# Nanobody variants against a ribonuclease P protein

The target was the ribonuclease P protein component from a Clostridiales bacterium.

Target sequence: MQQQYRIRKNGHFRFVYRRGKHASGKLIRLHYVKARRIQVGFSVSRQVGGAVTRNLVKRRLRESFRHLIPDVKGGHYVFTANPASALASYQELSNQMRALLSRVDALKGAP

Starting nanobody binder, numbered sequentially rather than by an antibody scheme: QVQLVESGGGLVQAGDSLTLSCAASGRTSGITAMGWFRQHPGKEREFVASIRVRTGTTYYADSVKGRFTISRDDVKNMVYLQMNSLKPEDTAVYYCAALAVSDEDSYFGYYLYWGQGTQVTVSS

Co-folded model of the target and the binder:
């Protein structure tokens, strides 16, 4: 994922958590705040495993969102992976990600 | 509805091996992955290993990689965890888990099923 889209600072994560719309699935949760630019952060529960395992899940989430960037509205997105995400495939994570984006009205629609 | 039943736990010495088994029953056709989590005393459940039903692809937590092997018998709907070179830090309740998808909603129709757990105790 290109660095221009990444949320890196803890204060920015906390802002999105506090002010955002949210939707939850069994694999991942989403917080979204409308804004002009796309910015995205990924958090993975420590229950998922050690650093290597958490980085694998995080990489899958980044890849899933990267393919959705043309389809999403401007805004700040924080995805949080639940422990069940350790069982999920890339496609299953991607499917739920799209559904969560729909729930918070973050997908660009055709009029 | 999926029911998961673990077996094979027990008390062993450090360095020993042990095989856990998990039998899946009920509406198992929707299962996409099976795996194992464990819960150390006073801690939250953590991932151990998983296997993808269709491809057989396996994943392991760092702490067990090279020592544990997950496998599946698709005819019997069984998943196994072979645990070699056991250490005292492997002492935990081990839970079988299954991720299943509903026929009706491939986006939100995910269900996570748990077994009752089986105790593994590794004495030093």
């Amino acid at each position: 994922m290109q660095q221009q889209y990444r949320i890196r600072k803890n204060g920015h994560f906390r802002f999105v958590y506090r002010r955002g719309k949210h939707a939850s699935g069994k694999l991942i949760r989403l917080h979204y705040v409308k804004a002009r630019r796309i910015q995205v952060g990924f958090s993975v529960s420590r229950q998922v495993g050690g650093a290597v395992t958490r980085n694998l899940v995080k990489r899958r989430l980044r890849e899933s969102f990267r393919h959705l960037i043309p389809d999403v509205k401007g805004g700040h997105y924080v995805f949080t992976a639940n422990p069940a995400s350790a069982l999920a495939s890339y496609q299953e994570l991607s499917n739920q990600m799209r559904a969560l984006l729909s729930r918070v009205d973050a997908l660009k629609g055709a009029p | 509805q999926v029911q998961l039943v673990e077996s094979g736990g027990g008390l062993v010495q450090a360095g020993d091996s042990l095989t856990l088994s998990c039998a899946a029953s009920g509406r198992t056709s929707g299962i996409t992955a099976m795996g194992w989590f464990r819960q150390h005393p006073g801690k939250e459940r953590e991932f151990v290993a998983s296997i993808r039903v269709r491809t057989g692809t396996t994943y392991y937590a760092d702490s067990v990689k090279g020592r544990f092997t997950i496998s599946r018998d698709d005819v019997k709907n069984m998943v196994y965890l072979q645990m070699n070179s056991l250490k005292p830090e492997d002492t935990a309740v081990y839970y079988c888990a299954a991720l299943a998808v509903s026929d009706e909603d491939s986006y939100f129709g995910y269900y996570l099923y748990w077994g009752q757990g089986t105790q593994v105790t590794v004495s030093s």

All structures and binding effects described here were computed, not measured.

## Variant 1

The binder edit Phe108→Leu replaced a CDR3 ring that rested against the target's helical Ala99, Leu100 and Arg103. Predicted affinity was essentially unchanged, and the starting design was retained. Leucine kept target Ala99 and Leu100 and traded Arg103 for Gln96, suggesting that this patch did not require an aromatic ring.

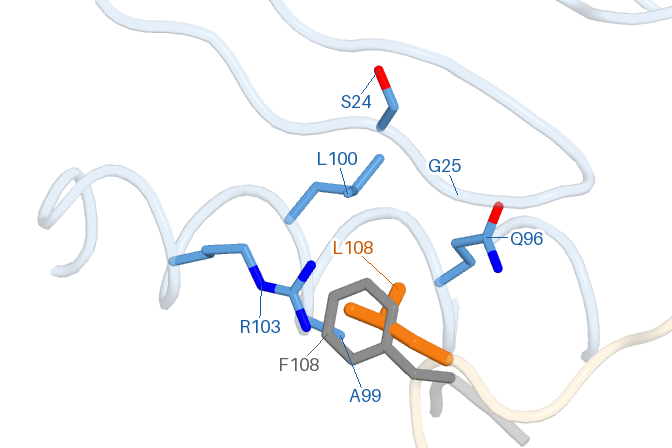
Phe108→Leu, with the old side chain in gray, the new one in orange, and target residues including Gln96, Ala99, Leu100 and Arg103 in blue. Each close-up shows one of several predicted models, with close polar atoms joined by dashes; a bond that most other predictions lack is treated as absent in the text.

## Variant 2

Leu99→Met + Tyr107→Phe altered CDR3. The leucine touched target Leu27, Leu87 and Ala88, while the tyrosine met target Asn95 and Ala99 and made a backbone hydrogen bond to Gln96. Predicted affinity fell sharply, and both edits were dropped. The binder could not be placed reliably, and either edit might have been responsible.

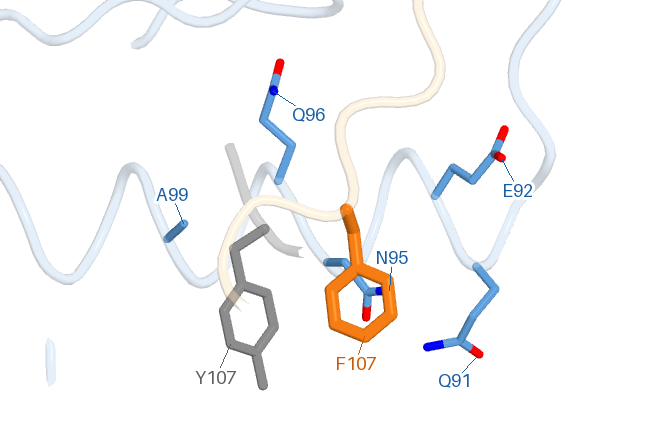
Tyr107→Phe overlaid on the earlier pose, near target Asn95, Gln96 and Ala99.

## Variant 3

Thr32→Arg + Leu112→Ala changed a CDR1 residue hydrogen-bonded to target Glu92 and a CDR3 residue touching target Ala84. The variant scored far below the starting design and was discarded. Its binding geometry was uncertain, but arginine may have been too bulky, or alanine too short.

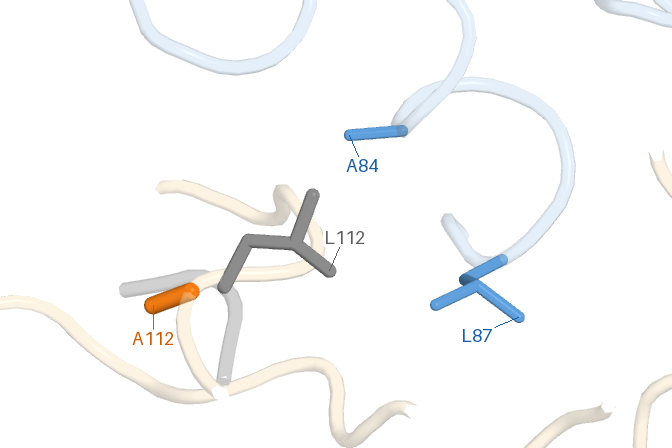
Leu112→Ala superimposed on the earlier pose, beside target Ala84 and Leu87.

## Variant 4

Tyr59→Ser + Leu99→Ile removed a CDR2 ring that touched target Leu56 and hydrogen-bonded to Arg60, and reshaped the CDR3 side chain facing target Leu27, Leu87 and Ala88. The predicted effect was strongly negative, so neither edit was kept. No dependable complex emerged to distinguish the lost ring from the altered branching as the cause.

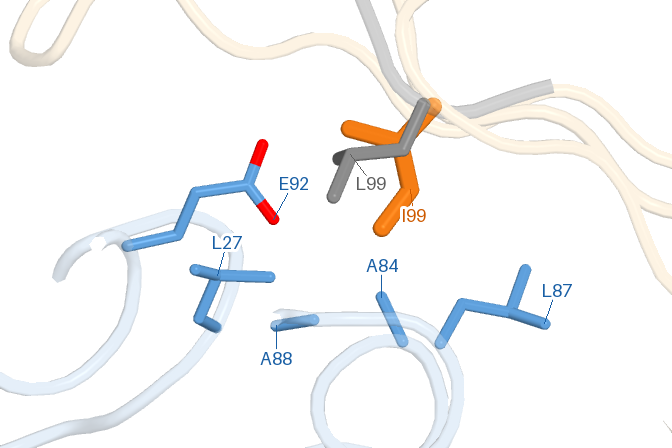
Leu99→Ile among target Leu27, Leu87 and Ala88.

## Variant 5

Leu112→Phe enlarged a CDR3 residue that touched only target Ala84. Predicted affinity rose, making this the best design so far. The ring reached target Lys26 and Leu87 as well as Ala84, probably covering more nonpolar surface. Elsewhere, binder Phe47 gained contact with target Leu87, while binder Phe108 lost target Arg103.

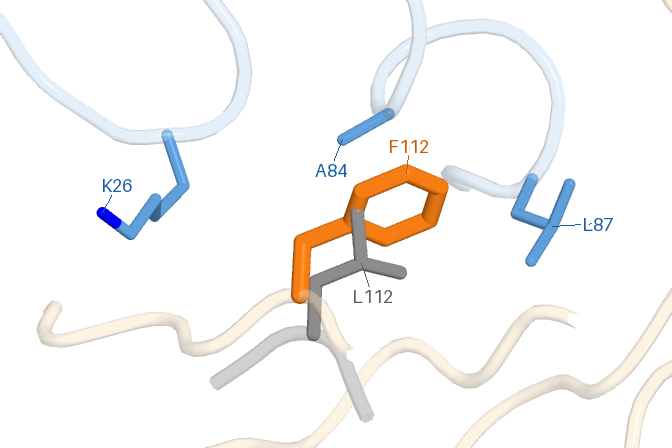
Leu112→Phe with target Lys26, Ala84 and Leu87.

## Variant 6

Ala33→Ser added a hydroxyl to a CDR1 residue lying against target Leu87. The variant scored level with the best design so far and was not adopted. Serine kept that contact and hydrogen-bonded to the Leu87 backbone, and binder Phe108 gained a backbone hydrogen bond to target Gln96. The cost of removing water from polar groups may have offset these gains.

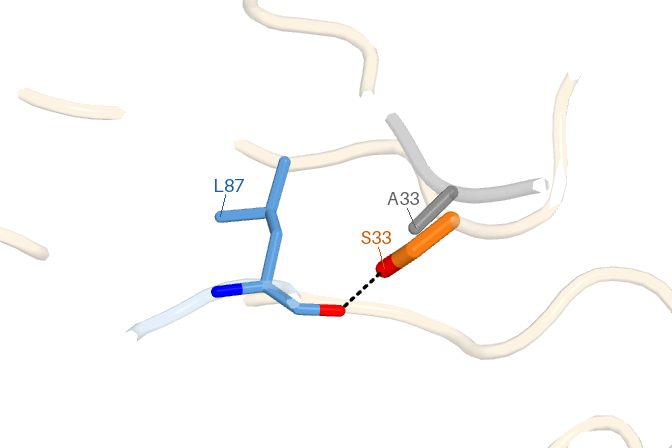
Ala33→Ser beside target Leu87.

## Variant 7

Ala33→Ser + Arg52→Tyr paired the same edit beside target Leu87 with one in CDR2, where arginine hydrogen-bonded to the Leu87 backbone and formed a salt bridge with target Glu92. This was a poorer predicted binder and was set aside. Serine behaved as before, but tyrosine exchanged both polar interactions for contact with target Ser89. Since serine alone had been neutral, losing arginine was the likely cause.

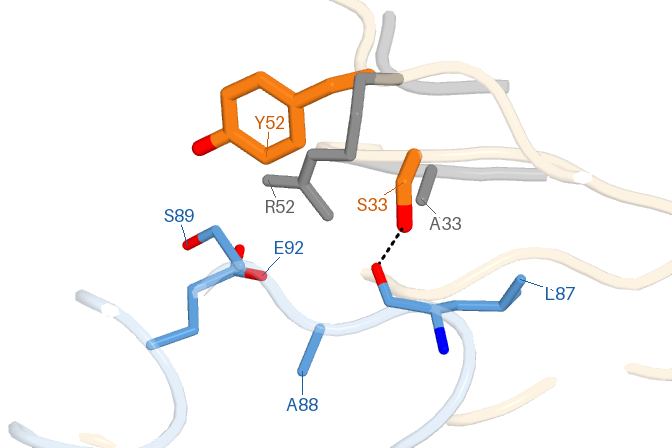
Ala33→Ser + Arg52→Tyr near target Leu87, Ser89 and Glu92.

## Variant 8

Ser50→Asp + Arg52→Lys changed CDR2, where serine touched target Leu87 and arginine linked that residue's backbone with target Glu92. The pair was predicted to destabilize the complex severely and was rejected. The modelled placement was unreliable. Aspartate may have put a charge against nonpolar surface, and lysine may have lacked arginine's hydrogen-bonding geometry.

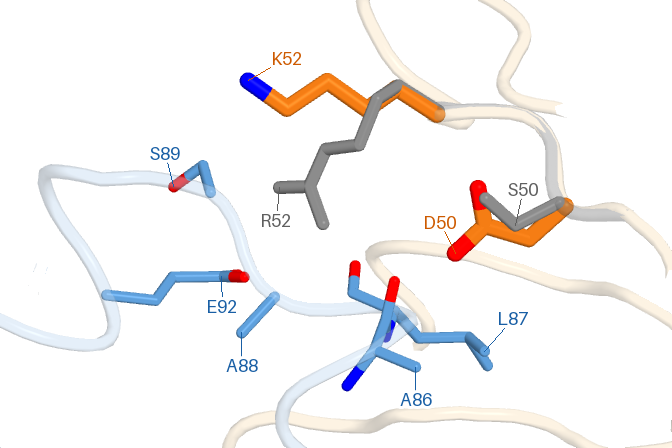
Ser50→Asp + Arg52→Lys overlaid on the earlier pose, with target Ala86, Leu87 and Glu92.

## Variant 9

Arg52→Thr alone shortened the binder's link to target Leu87 and Glu92. Predicted affinity fell steeply, so arginine stayed. No clear binding mode was found. Small, uncharged threonine presumably supplied neither arginine's polar interactions nor the packing that tyrosine had offered.

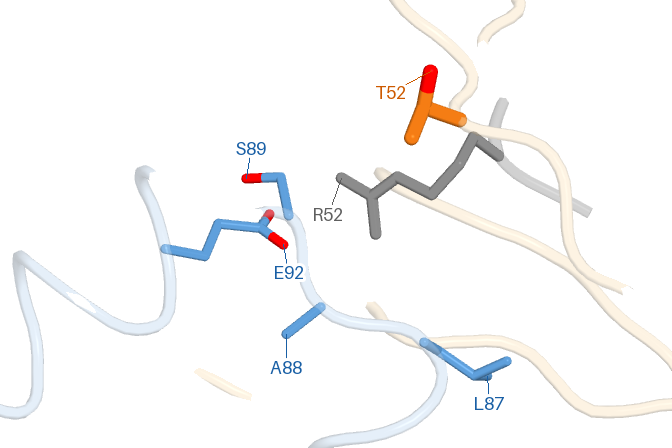
Arg52→Thr facing target Leu87, Ser89 and Glu92.

## Variant 10

Leu99→Glu + Tyr110→Leu replaced two CDR3 residues that shared target Leu27. The leucine also touched target Leu87 and Ala88, and the tyrosine target Lys26 and Glu92. The result, a much poorer predicted binder, was discarded. Its contacts could not be trusted, though burying a carboxylate among leucines was a plausible penalty, as was losing the ring.

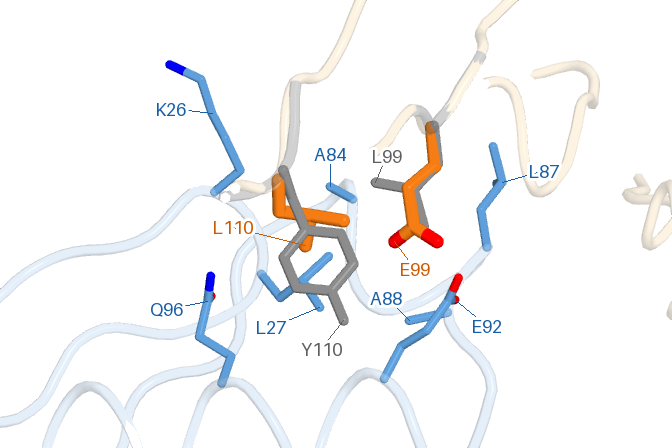
Leu99→Glu + Tyr110→Leu mapped onto the earlier pose, near target Lys26, Leu27, Leu87 and Glu92.

## Variant 11

Ser50→Phe put a large ring at the small CDR2 position adjoining target Leu87. It scored far below the best design so far and was dropped. The binder had no well-defined position on the target, possibly because the ring did not fit, despite its nonpolar neighbor.

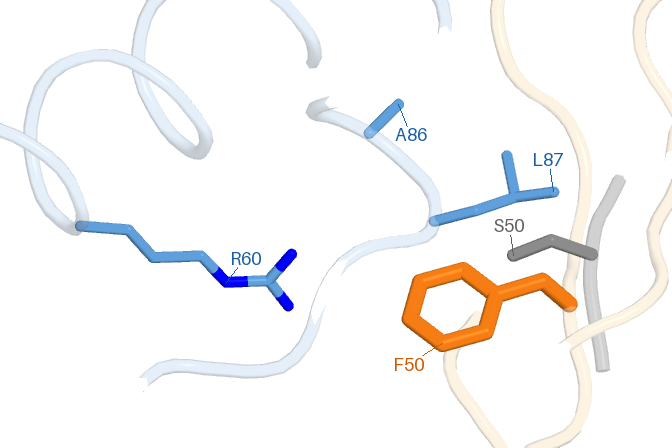
Ser50→Phe with target Arg60, Ala86 and Leu87.

## Variant 12

Leu99→Ile + Tyr110→Arg again changed the CDR3 pair that together covered target Lys26, Leu27, Leu87, Ala88 and Glu92. The predicted effect was large and negative, and both edits were abandoned. No credible interface was modelled. Arginine might have been repelled by target Lys26, although the isoleucine had also accompanied a large loss in variant 4.

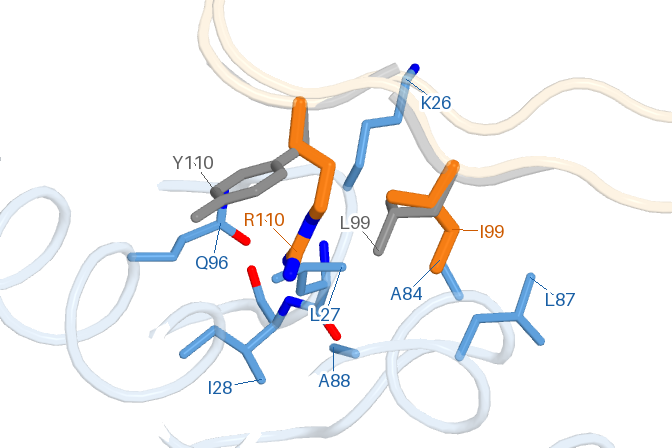
Leu99→Ile + Tyr110→Arg superimposed on the earlier pose, beside target Lys26, Leu27 and Leu87.

## Variant 13

Val53→Ser + Tyr111→Leu involved a CDR2 residue with no consistent target contact and a CDR3 residue that grazed target Lys26. Together they were predicted to stabilize the complex, and both entered the best design so far. Neither new side chain engaged the target more closely. Binder Phe108, however, gained target Ser24, Gly25 and Gln96, while binder Tyr110 lost target Lys26. The benefit may have come indirectly, from a shift in CDR3.

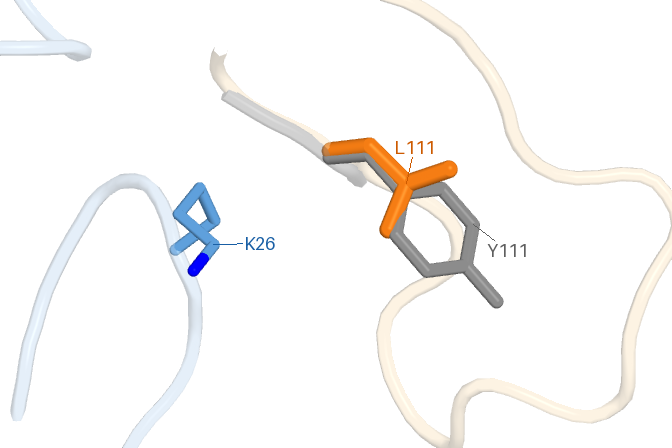
Tyr111→Leu near target Lys26.

## Variant 14

Leu99→Phe + Tyr107→Lys enlarged the CDR3 residue against target Leu27, Leu87 and Ala88 and replaced a tyrosine that by then had no lasting target contact. Predicted affinity fell, and the pair was not kept. Phenylalanine retained leucine's partners and added target Glu92. Binder Tyr110 hydrogen-bonded to the Glu92 backbone and binder Phe112 reached target Pro83, but binder Phe108 lost target Ser24, Gly25 and Gln96. The extra bulk may have displaced the loop, though lysine's role remained unresolved.

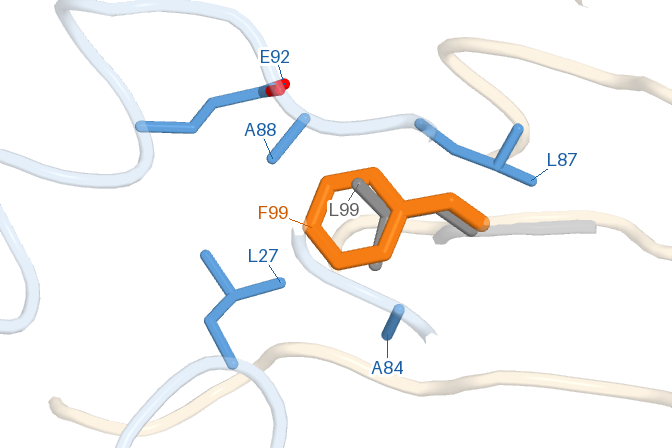
Leu99→Phe among target Leu27, Leu87, Ala88 and Glu92.

## Variant 15

Ala33→Asp + Leu99→Val changed CDR1 and CDR3 residues that both leaned on target Leu87. The variant scored far below the best design so far and was rejected. Its arrangement on the target was uncertain. A charge beside Leu87, the shorter reach of valine, or both could have disrupted the nonpolar cluster.

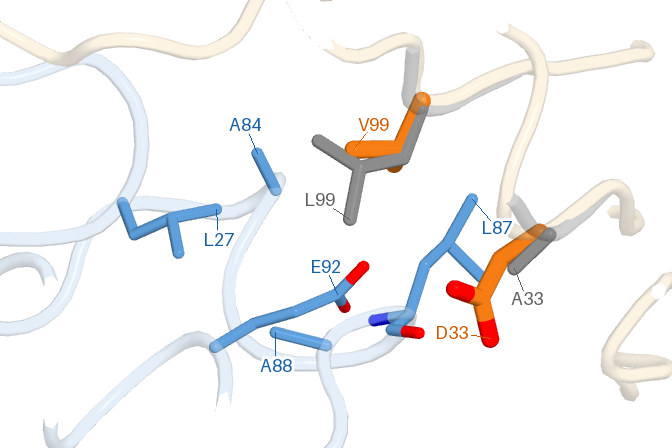
Ala33→Asp + Leu99→Val overlaid on the earlier pose, with target Leu27, Leu87 and Ala88.

## Variant 16

Phe108→Leu + Leu111→Asp altered CDR3, where the ring spanned target Ser24, Gly25, Gln96, Ala99, Leu100 and Arg103, and the leucine brushed target Lys26. Predicted affinity held steady, and the edits were not carried forward. Binder Leu108 made only a backbone hydrogen bond to target Gln96, aspartate remained peripheral, and binder Tyr107 regained target Ala99. The contacts did not explain why losing so much packing cost so little.

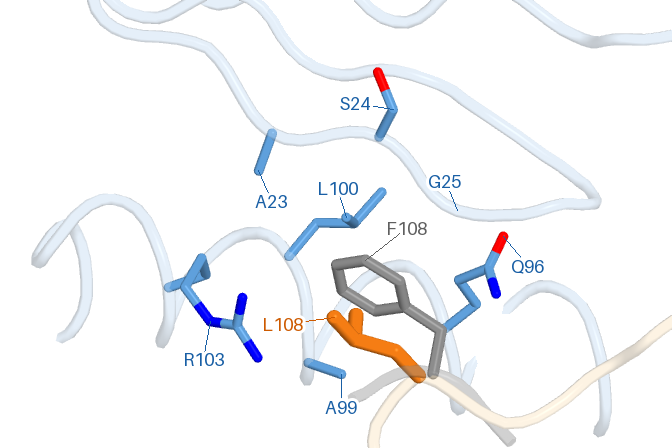
Phe108→Leu near target Ser24, Gly25, Gln96 and Leu100.

## Variant 17

Tyr107→Asp + Phe108→Leu replaced the disengaged CDR3 tyrosine and the ring lying between the target's Ser24–Gly25 segment and Gln96–Arg103 helix. Predicted affinity rose, and both edits were kept. Aspartate only skimmed target Gln96, while leucine formed a backbone hydrogen bond to it and nestled against Gln96, Ala99, Leu100 and Arg103. Binder Asp105 gained a backbone hydrogen bond to target Arg103, and binder Tyr110 reached target Asn95. Because the leucine had brought no gain in earlier backgrounds, aspartate may have helped seat the loop, but it was never tested alone.

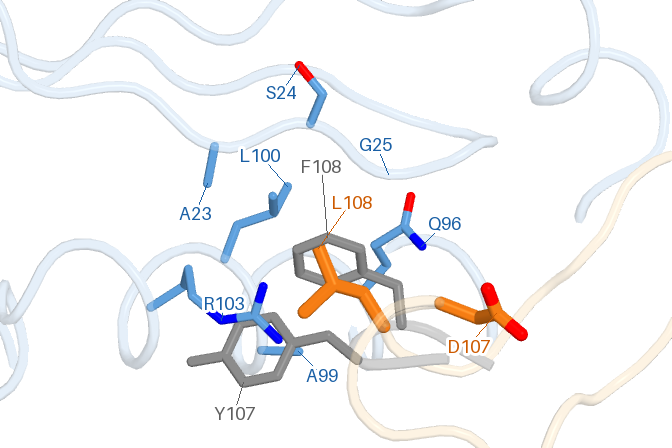
Tyr107→Asp + Phe108→Leu with target Gln96, Ala99, Leu100 and Arg103.

## The final design and what the target favored

Variant 17 was the best overall, carrying Val53→Ser + Tyr107→Asp + Phe108→Leu + Tyr111→Leu + Leu112→Phe. It was a far better predicted binder than the starting design, with a confidently modelled interface.

Final sequence: QVQLVESGGGLVQAGDSLTLSCAASGRTSGITAMGWFRQHPGKEREFVASIRSRTGTTYYADSVKGRFTISRDDVKNMVYLQMNSLKPEDTAVYYCAALAVSDEDSDLGYLFYWGQGTQVTVSS

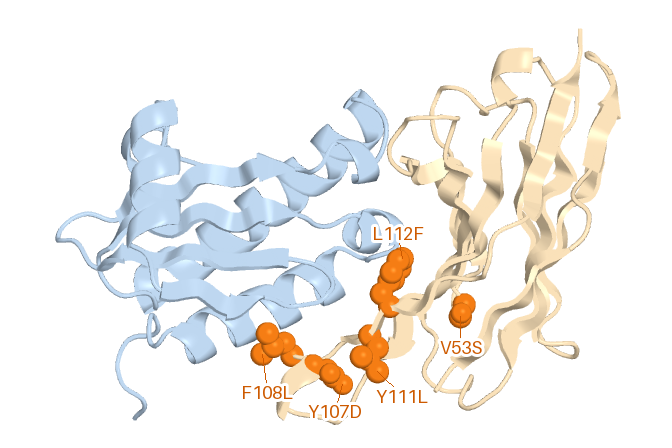
The final complex, with the target in pale blue, the binder in pale orange and side chains differing from the start as orange spheres.

The predictions favored a close-fitting, largely nonpolar enclosure for target Leu87, built from binder Ala33, Ser50, Leu99, Phe112 and the framework residues Phe37 and Phe47. Position 112 gained from an aromatic ring, while 33 and 50 suited small, neutral side chains. Leucine looked safest at 99: every variant replacing it scored lower, although each carried a second edit.

Around this core, the predictions favored binder Arg52 for bridging the target's Leu87 backbone and Glu92. The final model also held hydrogen bonds from binder Thr32 to target Glu92, binder Glu44 and Phe47 to target Gln47, and binder Tyr110 to target Asn95. Against the target's Gln96–Arg103 helix, binder position 108 accepted phenylalanine or leucine, with leucine beside Asp107 scoring best. Peripheral binder positions 53, 107 and 111 left room for change.

The clearest things to avoid were replacing binder Arg52 and adding bulk at position 50. On the weaker evidence of paired edits, the predictions also disfavored acidic side chains at binder positions 33, 50 and 99, all bordering target Leu87.